Tuning a minibinder against a RelE/ParE family toxin

An arginine projects from a helix of the target, a type II toxin-antitoxin system RelE/ParE family toxin, offering a binder both a charged tip and a long stem to lie against. Nearby are an aspartate, an isoleucine and a pair of consecutive prolines.

The target sequence is: MSKSLNIRNFRDTWLEDFFERATPHRKIPADIHTALARKLDIINAAVSHRDLRSPPGNRYEELTGKLQEYSSIRVNKQYRLIFKWVNGKAEDVYLDPHIY

The starting design, a minibinder of 93 residues, is: MLIIFKIKDYIVFALLNNGGRLPYIEIYHKDKEKLEKIAKLLKKKAESMSVSISIEDNGNGEYNLVVQAKSLKNGEEEMKFLLKIFLEEVKKE

Computed backbone of the complex, before any changes:
């Protein structure tokens, strides 16, 4: 019923399950669930990448090199979300461990 | 409904109508004490609400006041009310 508005797909089915049903998974630490849900909601609600740039806590970044065409936003000190914009929607969304 | 704006050096991000998902407000500022004052006021106004209010250190010399609904019941209305209280308080600055 709650189809994502602007997220077309996820890299991992367990992240999709978490987004849609709050299903826990071993790769999602319990203490980041609320923040992760907020950040997925921002991606899902964003009309454009500009909506993601304004909150400084997102640390929005367009990536380079191997991840050209991908963007990232911060979840916390140890995690980020990575995704790419394709035809105005977010694709290949995944949770990435990252030391900030 | 996604709302983003700036007032008195605060940056405000609010997702108030979130398509059946929990709404929330994020308020950014470099002065932690100003955010603590606001958090104290909002906590008082939210005593009967299912809401968590906390301040996060973003690591870039900025702090993030997070007002997170914990229940969908009245969540949008409660977030709108708390946002109004924030706006009224910062206009006094």
């Amino acid at each position: 019923m709650s189809k994502s508005l602007n997220i077309r797909n996820f890299r991992d089915t367990w992240l999709e399950d978490f987004f849609e049903r709050a299903t826990p998974h071993r790769k999602i630490p319990a203490d980041i669930h609320t923040a992760l849900a907020r950040k997925l909601d921002i991606i899902n609600a964003a009309v454009s990448h500009r909506d993601l740039r304004s909150p400084p806590g997102n640390r929005y970044e367009e990536l380079t090199g191997k991840l050209q065409e991908y963007s990232s936003i911060r979840v916390n000190k140890q995690y980020r979300l990575i995704f790419k914009w394709v035809n105005g929607k977010a694709e290949d969304v995944y949770l990435d461990p990252h030391i900030y | 409904m996604l709302i983003i704006f700036k007032i008195k050096d605060y940056i405000v991000f609010a997702l108030l109508n979130n398509g059946g998902r929990l709404p929330y407000i994020e308020i950014y500022h470099k002065d932690k004490e100003k955010l603590e004052k606001i958090a104290k006021l909002l906590k008082k106004k939210a005593e009967s609400m299912s809401v968590s209010i906390s301040i996060e250190d973003n690591g870039n010399g900025e702090y993030n006041l997070v007002v997170q609904a914990k229940s969908l019941k009245n969540g949008e209305e409660e977030m709108k009310f708390l946002l109004k209280i924030f706006l009224e308080e910062v206009k006094k600055e």

All structures here are computer models of the two proteins together, and all binding outcomes are predicted from them, not measured.

The binder meets the target mainly with its strands. Binder residues Y24, E26, E56 and V66 surround the arginine, R38, while I4, I11, F13 and Y28 cover the target's I42, D51 and the stretch from S54 to G57. Binder loops reach target F19, D41 and R59. Each mutant is made from the best design so far and compared with it.

With Q68E, computed binding goes down. The glutamine, on the binder's fifth strand, rests against target T34, whereas the glutamate leaves T34 to form a salt bridge with R38. That arginine already has acidic partners, so another may not repay the lost contact.

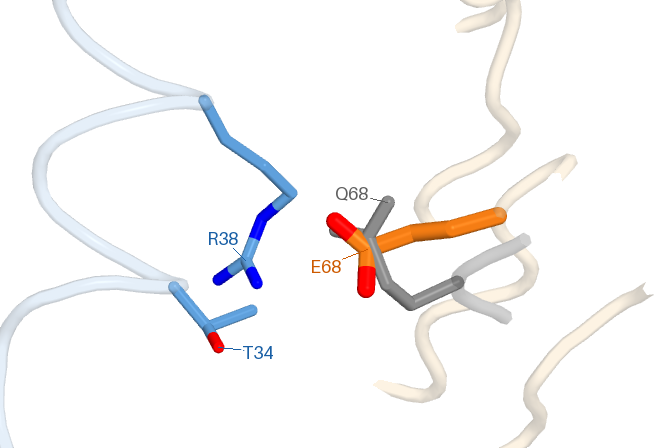
Q68E is shown with the old side chain in gray, the new one in orange, and target T34 and R38 in blue. Each close-up shows one of several predicted models, with close polar atoms joined by dashes; some don't hold up in repeat predictions, and the text doesn't count them.

Q68H also lowers computed binding. Histidine keeps the contact with target T34 and adds R38, so losing T34 cannot account for both results. The contacts do not explain the preference for glutamine, which stays.

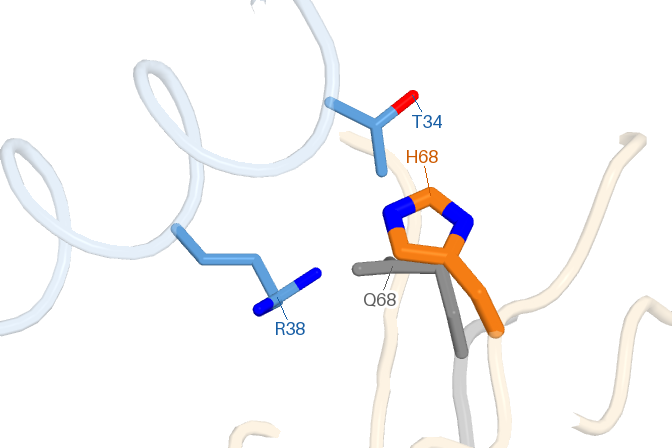
Q68H is shown beside target T34 and R38.

N60E leaves computed binding about the same. In this binder loop, asparagine and glutamate alike only graze target R59, and the mutation is not kept.

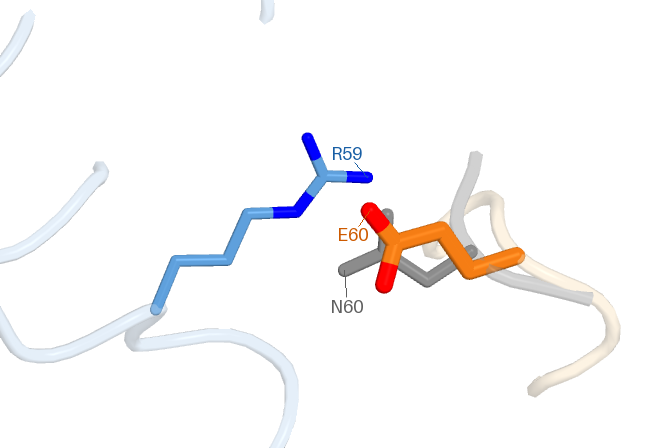
N60E is shown with target R59.

With N60D, computed binding again holds level. Aspartate does form a salt bridge with target R59, but an exposed ion pair often gains little over the same charges in water, which may be the case here. N60 remains.

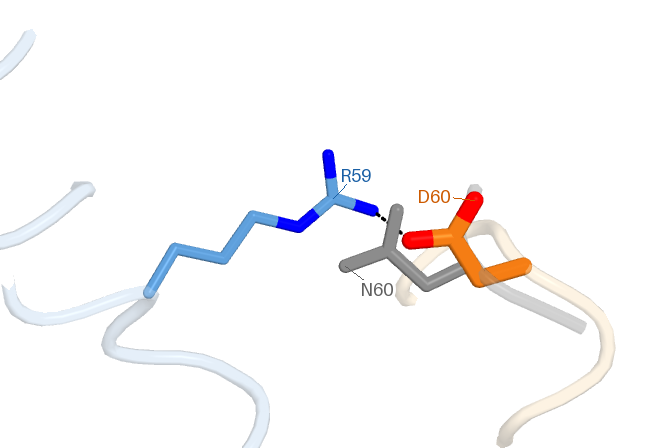
N60D is shown with target R59.

Computed binding goes up with F13L. On the second strand, both side chains lie against target I42 and P55. Since the partners are unchanged, the likely difference is fit, with the smaller leucine settling more easily than a rigid ring. L13 is carried forward.

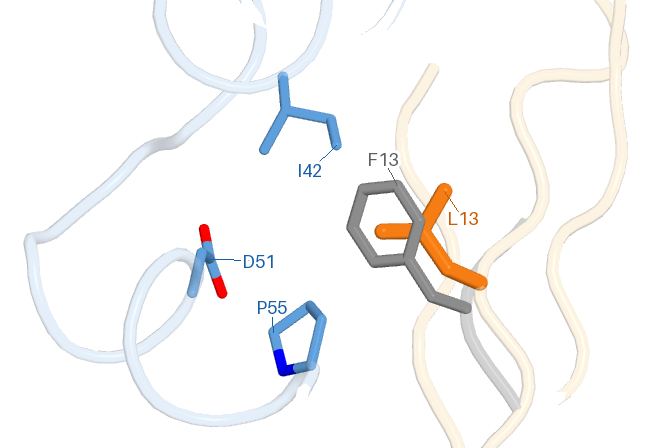
F13L is shown among target I42, D51 and P55.

R21W sends computed binding down. The binder's loop arginine lies against target F19 and D41, donates a hydrogen bond to the F19 backbone and forms a salt bridge with D41. Tryptophan exchanges all of this for contact with target K3. Bulk seems a poor substitute for a well-placed charge, and R21 stays.

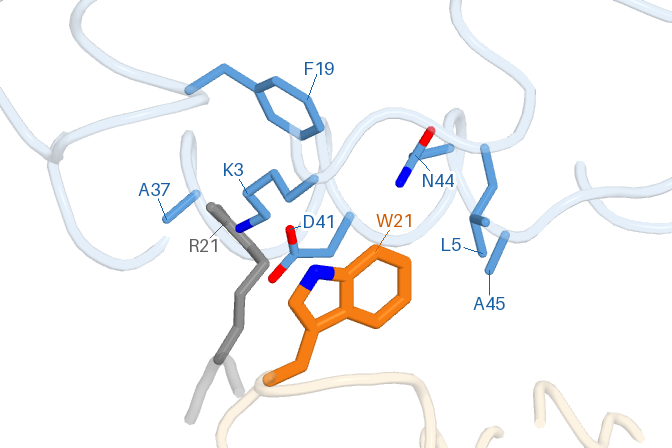
R21W is shown with target residues including K3, F19 and D41.

For I4G, computed binding falls steeply. Isoleucine on the first strand touches target D51, S54 and P55, while glycine makes no lasting contact, and binder L2 also comes away from D51. Removing the side chain probably leaves a gap, and glycine's flexibility may loosen the strand as well.

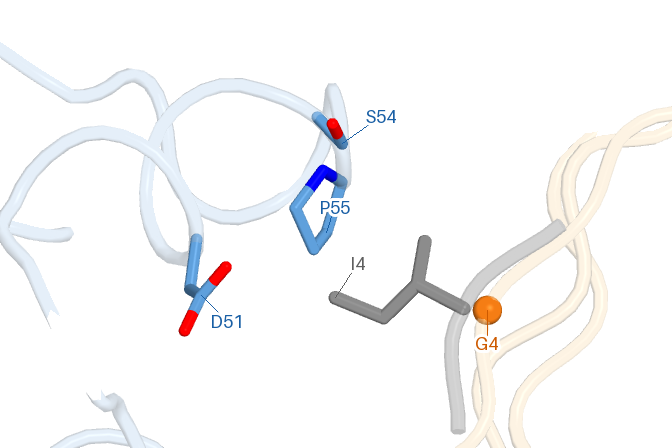
I4G is shown facing target D51, S54 and P55.

E62I makes little difference to computed binding. Either loop residue rests on target P56, although binder N58 loses contact with target G57 in the mutant. Greater hydrophobicity alone appears insufficient here, and E62 is retained.

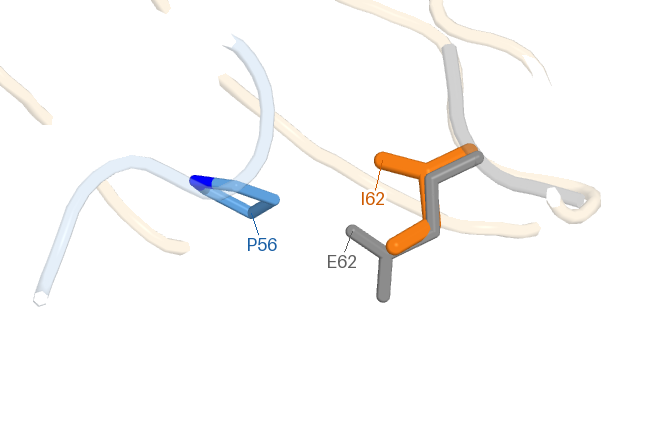
E62I is shown next to target P56.

In the double mutant Y28V+E56M, computed binding goes far down. Tyrosine on the third strand covers target P55 and P56, but valine has no stable contact. On the fourth strand, methionine merely brushes target R38, where glutamate forms a salt bridge. Binder N58 and E62 also lose their contacts with target G57 and P56, though binder N18 gains a hydrogen bond to target N44. The loss cannot be assigned to either mutation alone, and neither is kept.

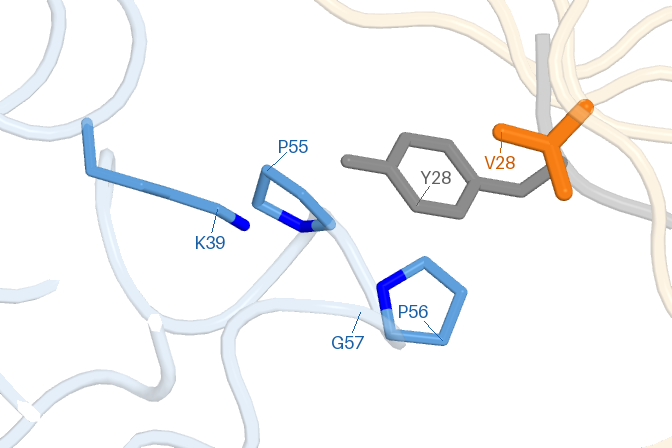
Y28V is shown with target K39, P55, P56 and G57.

I4A+E62N likewise brings a large drop in computed binding. Asparagine still touches target P56, but alanine gives up target D51, S54 and P55, and binder L2 again leaves D51. The resemblance to I4G suggests that position 4 needs a substantial side chain, although a contribution from E62N cannot be excluded.

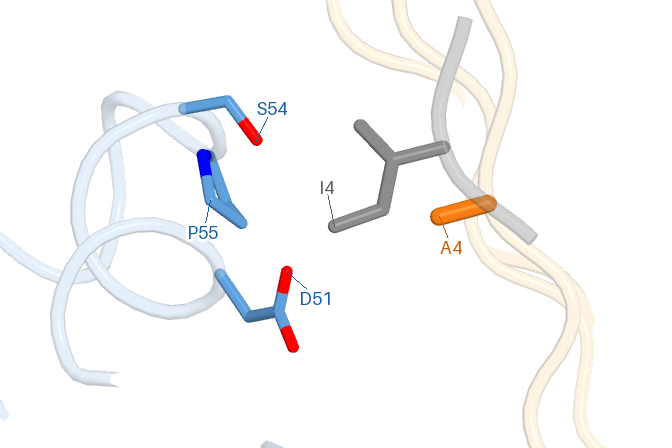
I4A is shown facing target D51, S54 and P55.

Computed binding is essentially unchanged by L13Q. Glutamine meets target I42 and P55 as leucine does, while binder E26 gains packing against target R38 and binder I4 slips off target S54. That a polar residue of similar size serves about as well suggests that size matters more than hydrophobicity here. The best design so far keeps L13.

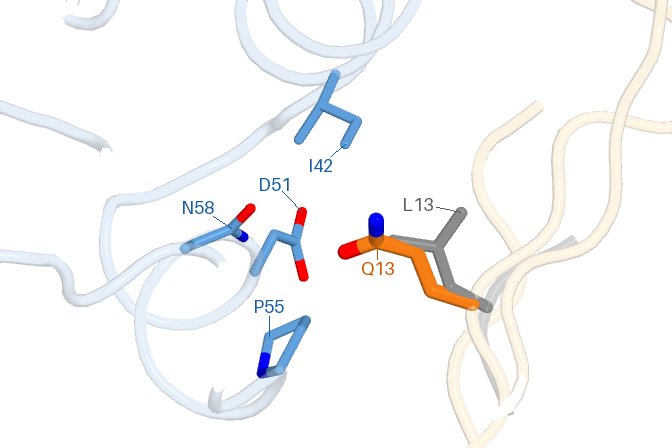
L13Q is shown among target I42, D51, P55 and N58.

With N58K in the binder, computed binding goes down. The loop asparagine sits against target G57, and backbone hydrogen bonds link it to target R59 and R74. Lysine holds none of these, and binder N18 and R21 lose, respectively, a hydrogen bond and packing with target D41. A positive charge near these target arginines may displace the loop, and the mutation is dropped.

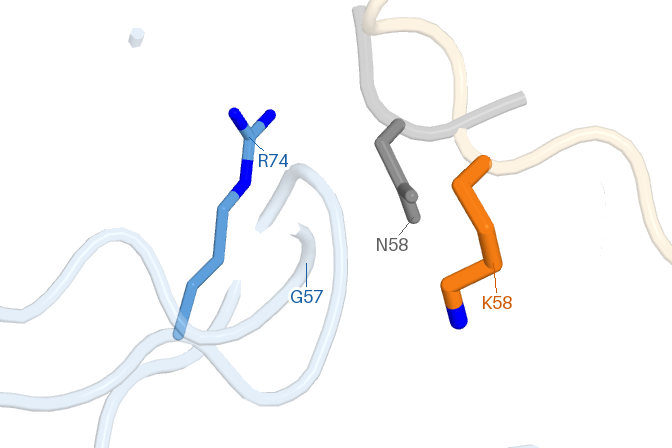
Binder mutation N58K is shown with target G57 and R74.

E62Y raises computed binding. Tyrosine contacts target P56 as glutamate does, and binder N58 loses target G57, just as with E62I, so the contacts alone do not explain the gain. Aromatic rings often stack favorably on proline, which could give tyrosine an advantage that isoleucine lacks. Y62 joins L13 in the best design so far.

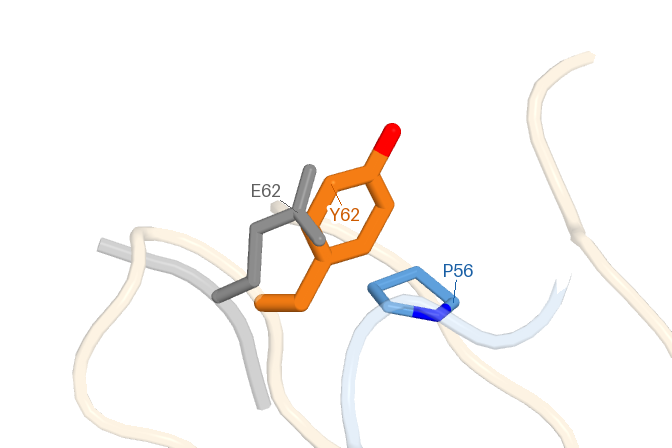
E62Y is shown next to target P56.

Computed binding declines with E26W+N60W. On the third strand, W26 trades a salt bridge with target R38 for packing against R38 and I42. In the loop, W60 touches target G57, R59 and K77, but gives up the hydrogen bond that N60 now makes to the P56 backbone. Elsewhere, binder I4 loses target P55, and the hold of binder N18 and R21 on target D41 loosens. The large rings may shift the binder out of place, though their effects cannot be separated. Both are discarded.

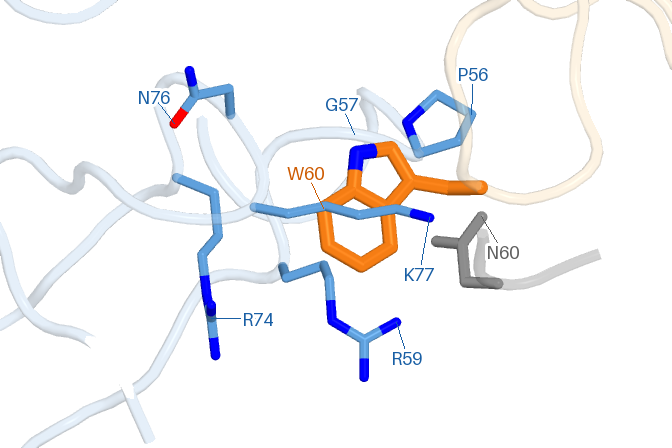
N60W is shown with target residues including P56, G57, R59 and K77.

With Y24F, computed binding goes up by a large margin. The third-strand tyrosine lies against target R38 and D41 and makes a hydrogen bond to the R38 backbone. Phenylalanine loses that bond, keeps the packing and also reaches target I42. Burying the hydroxyl may cost more than its hydrogen bond returns, and the plain ring may sit better on the helix. F24 is carried forward.

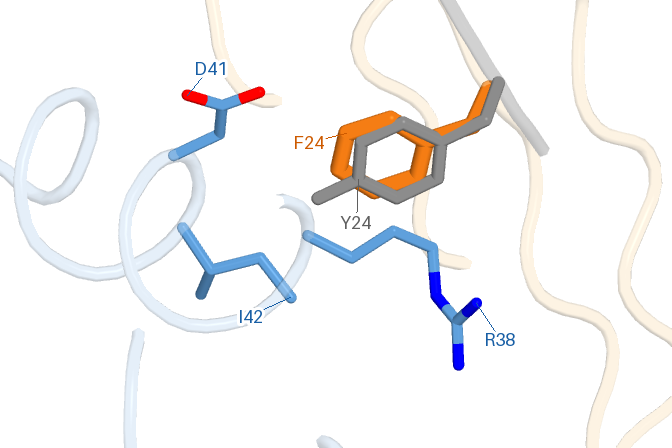
Y24F is shown against target R38, D41 and I42.

Y28D+D57G moves computed binding up. Where tyrosine covers target P55, P56 and G57, aspartate keeps P56 and forms a hydrogen bond to the G57 backbone. On the binder's fourth strand, D57 has no lasting target contact, and its glycine replacement only skims target R74. Binder E26 gains a salt bridge with target K39 and binder Q68 a hydrogen bond to target R38, while binder E56 loses its bridge to R38. Both mutations are kept, and neither can be credited alone. In this setting, the Y28 ring and the E56 bridge are both dispensable, which shows why Y28V+E56M needs a cautious reading.

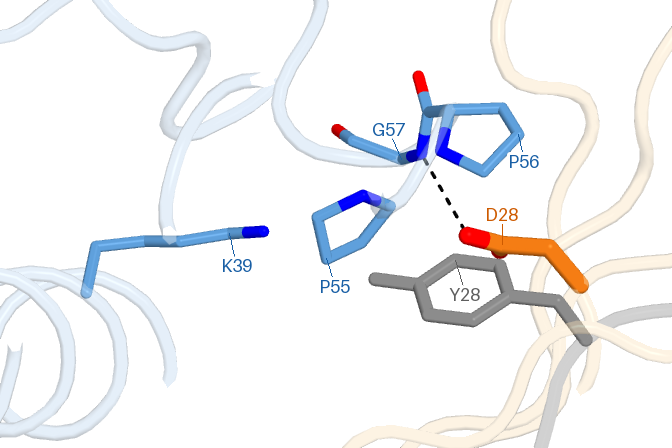
Y28D is shown with target K39, P55, P56 and G57.

The best design overall is F13L+Y24F+Y28D+D57G+E62Y. Its computed binding is far above that of the start, and its interface is predicted with confidence.

Its sequence is: MLIIFKIKDYIVLALLNNGGRLPFIEIDHKDKEKLEKIAKLLKKKAESMSVSISIEGNGNGYYNLVVQAKSLKNGEEEMKFLLKIFLEEVKKE

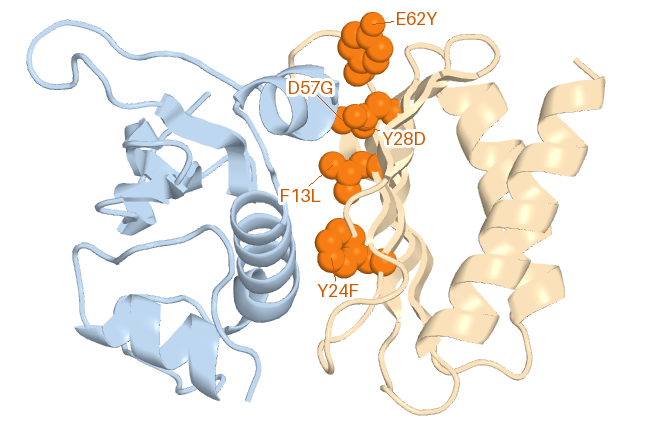
The final complex is shown with the target in pale blue, the binder in pale orange, and the side chains that differ from the start as orange spheres.

For this target, the predictions favor a closely fitted, mostly nonpolar center. On the binder, that means isoleucine at position 4 against target D51 and P55, a medium-sized side chain at 13 against I42 and P55, and an aromatic ring without a hydroxyl at 24 against R38, D41 and I42. Binder L2, I11, L15 and V66 extend this surface, although no mutant tests them. Around target P56, the models favor tyrosine at 62 and, when accompanied by glycine at 57, aspartate at 28.

Around that center, the predictions favor specific polar partners: binder R21 for target F19 and D41, binder E26 for R38 and K39, binder N58 for R59, and binder Q68 for T34 and R38. They weigh against shrinking position 4, placing lysine at 58, putting glutamate or histidine at 68, combining valine at 28 with methionine at 56, and replacing polar contacts with tryptophan. An added salt bridge is no guarantee of higher computed binding, and a hydrogen bond can be worth giving up for a better fit.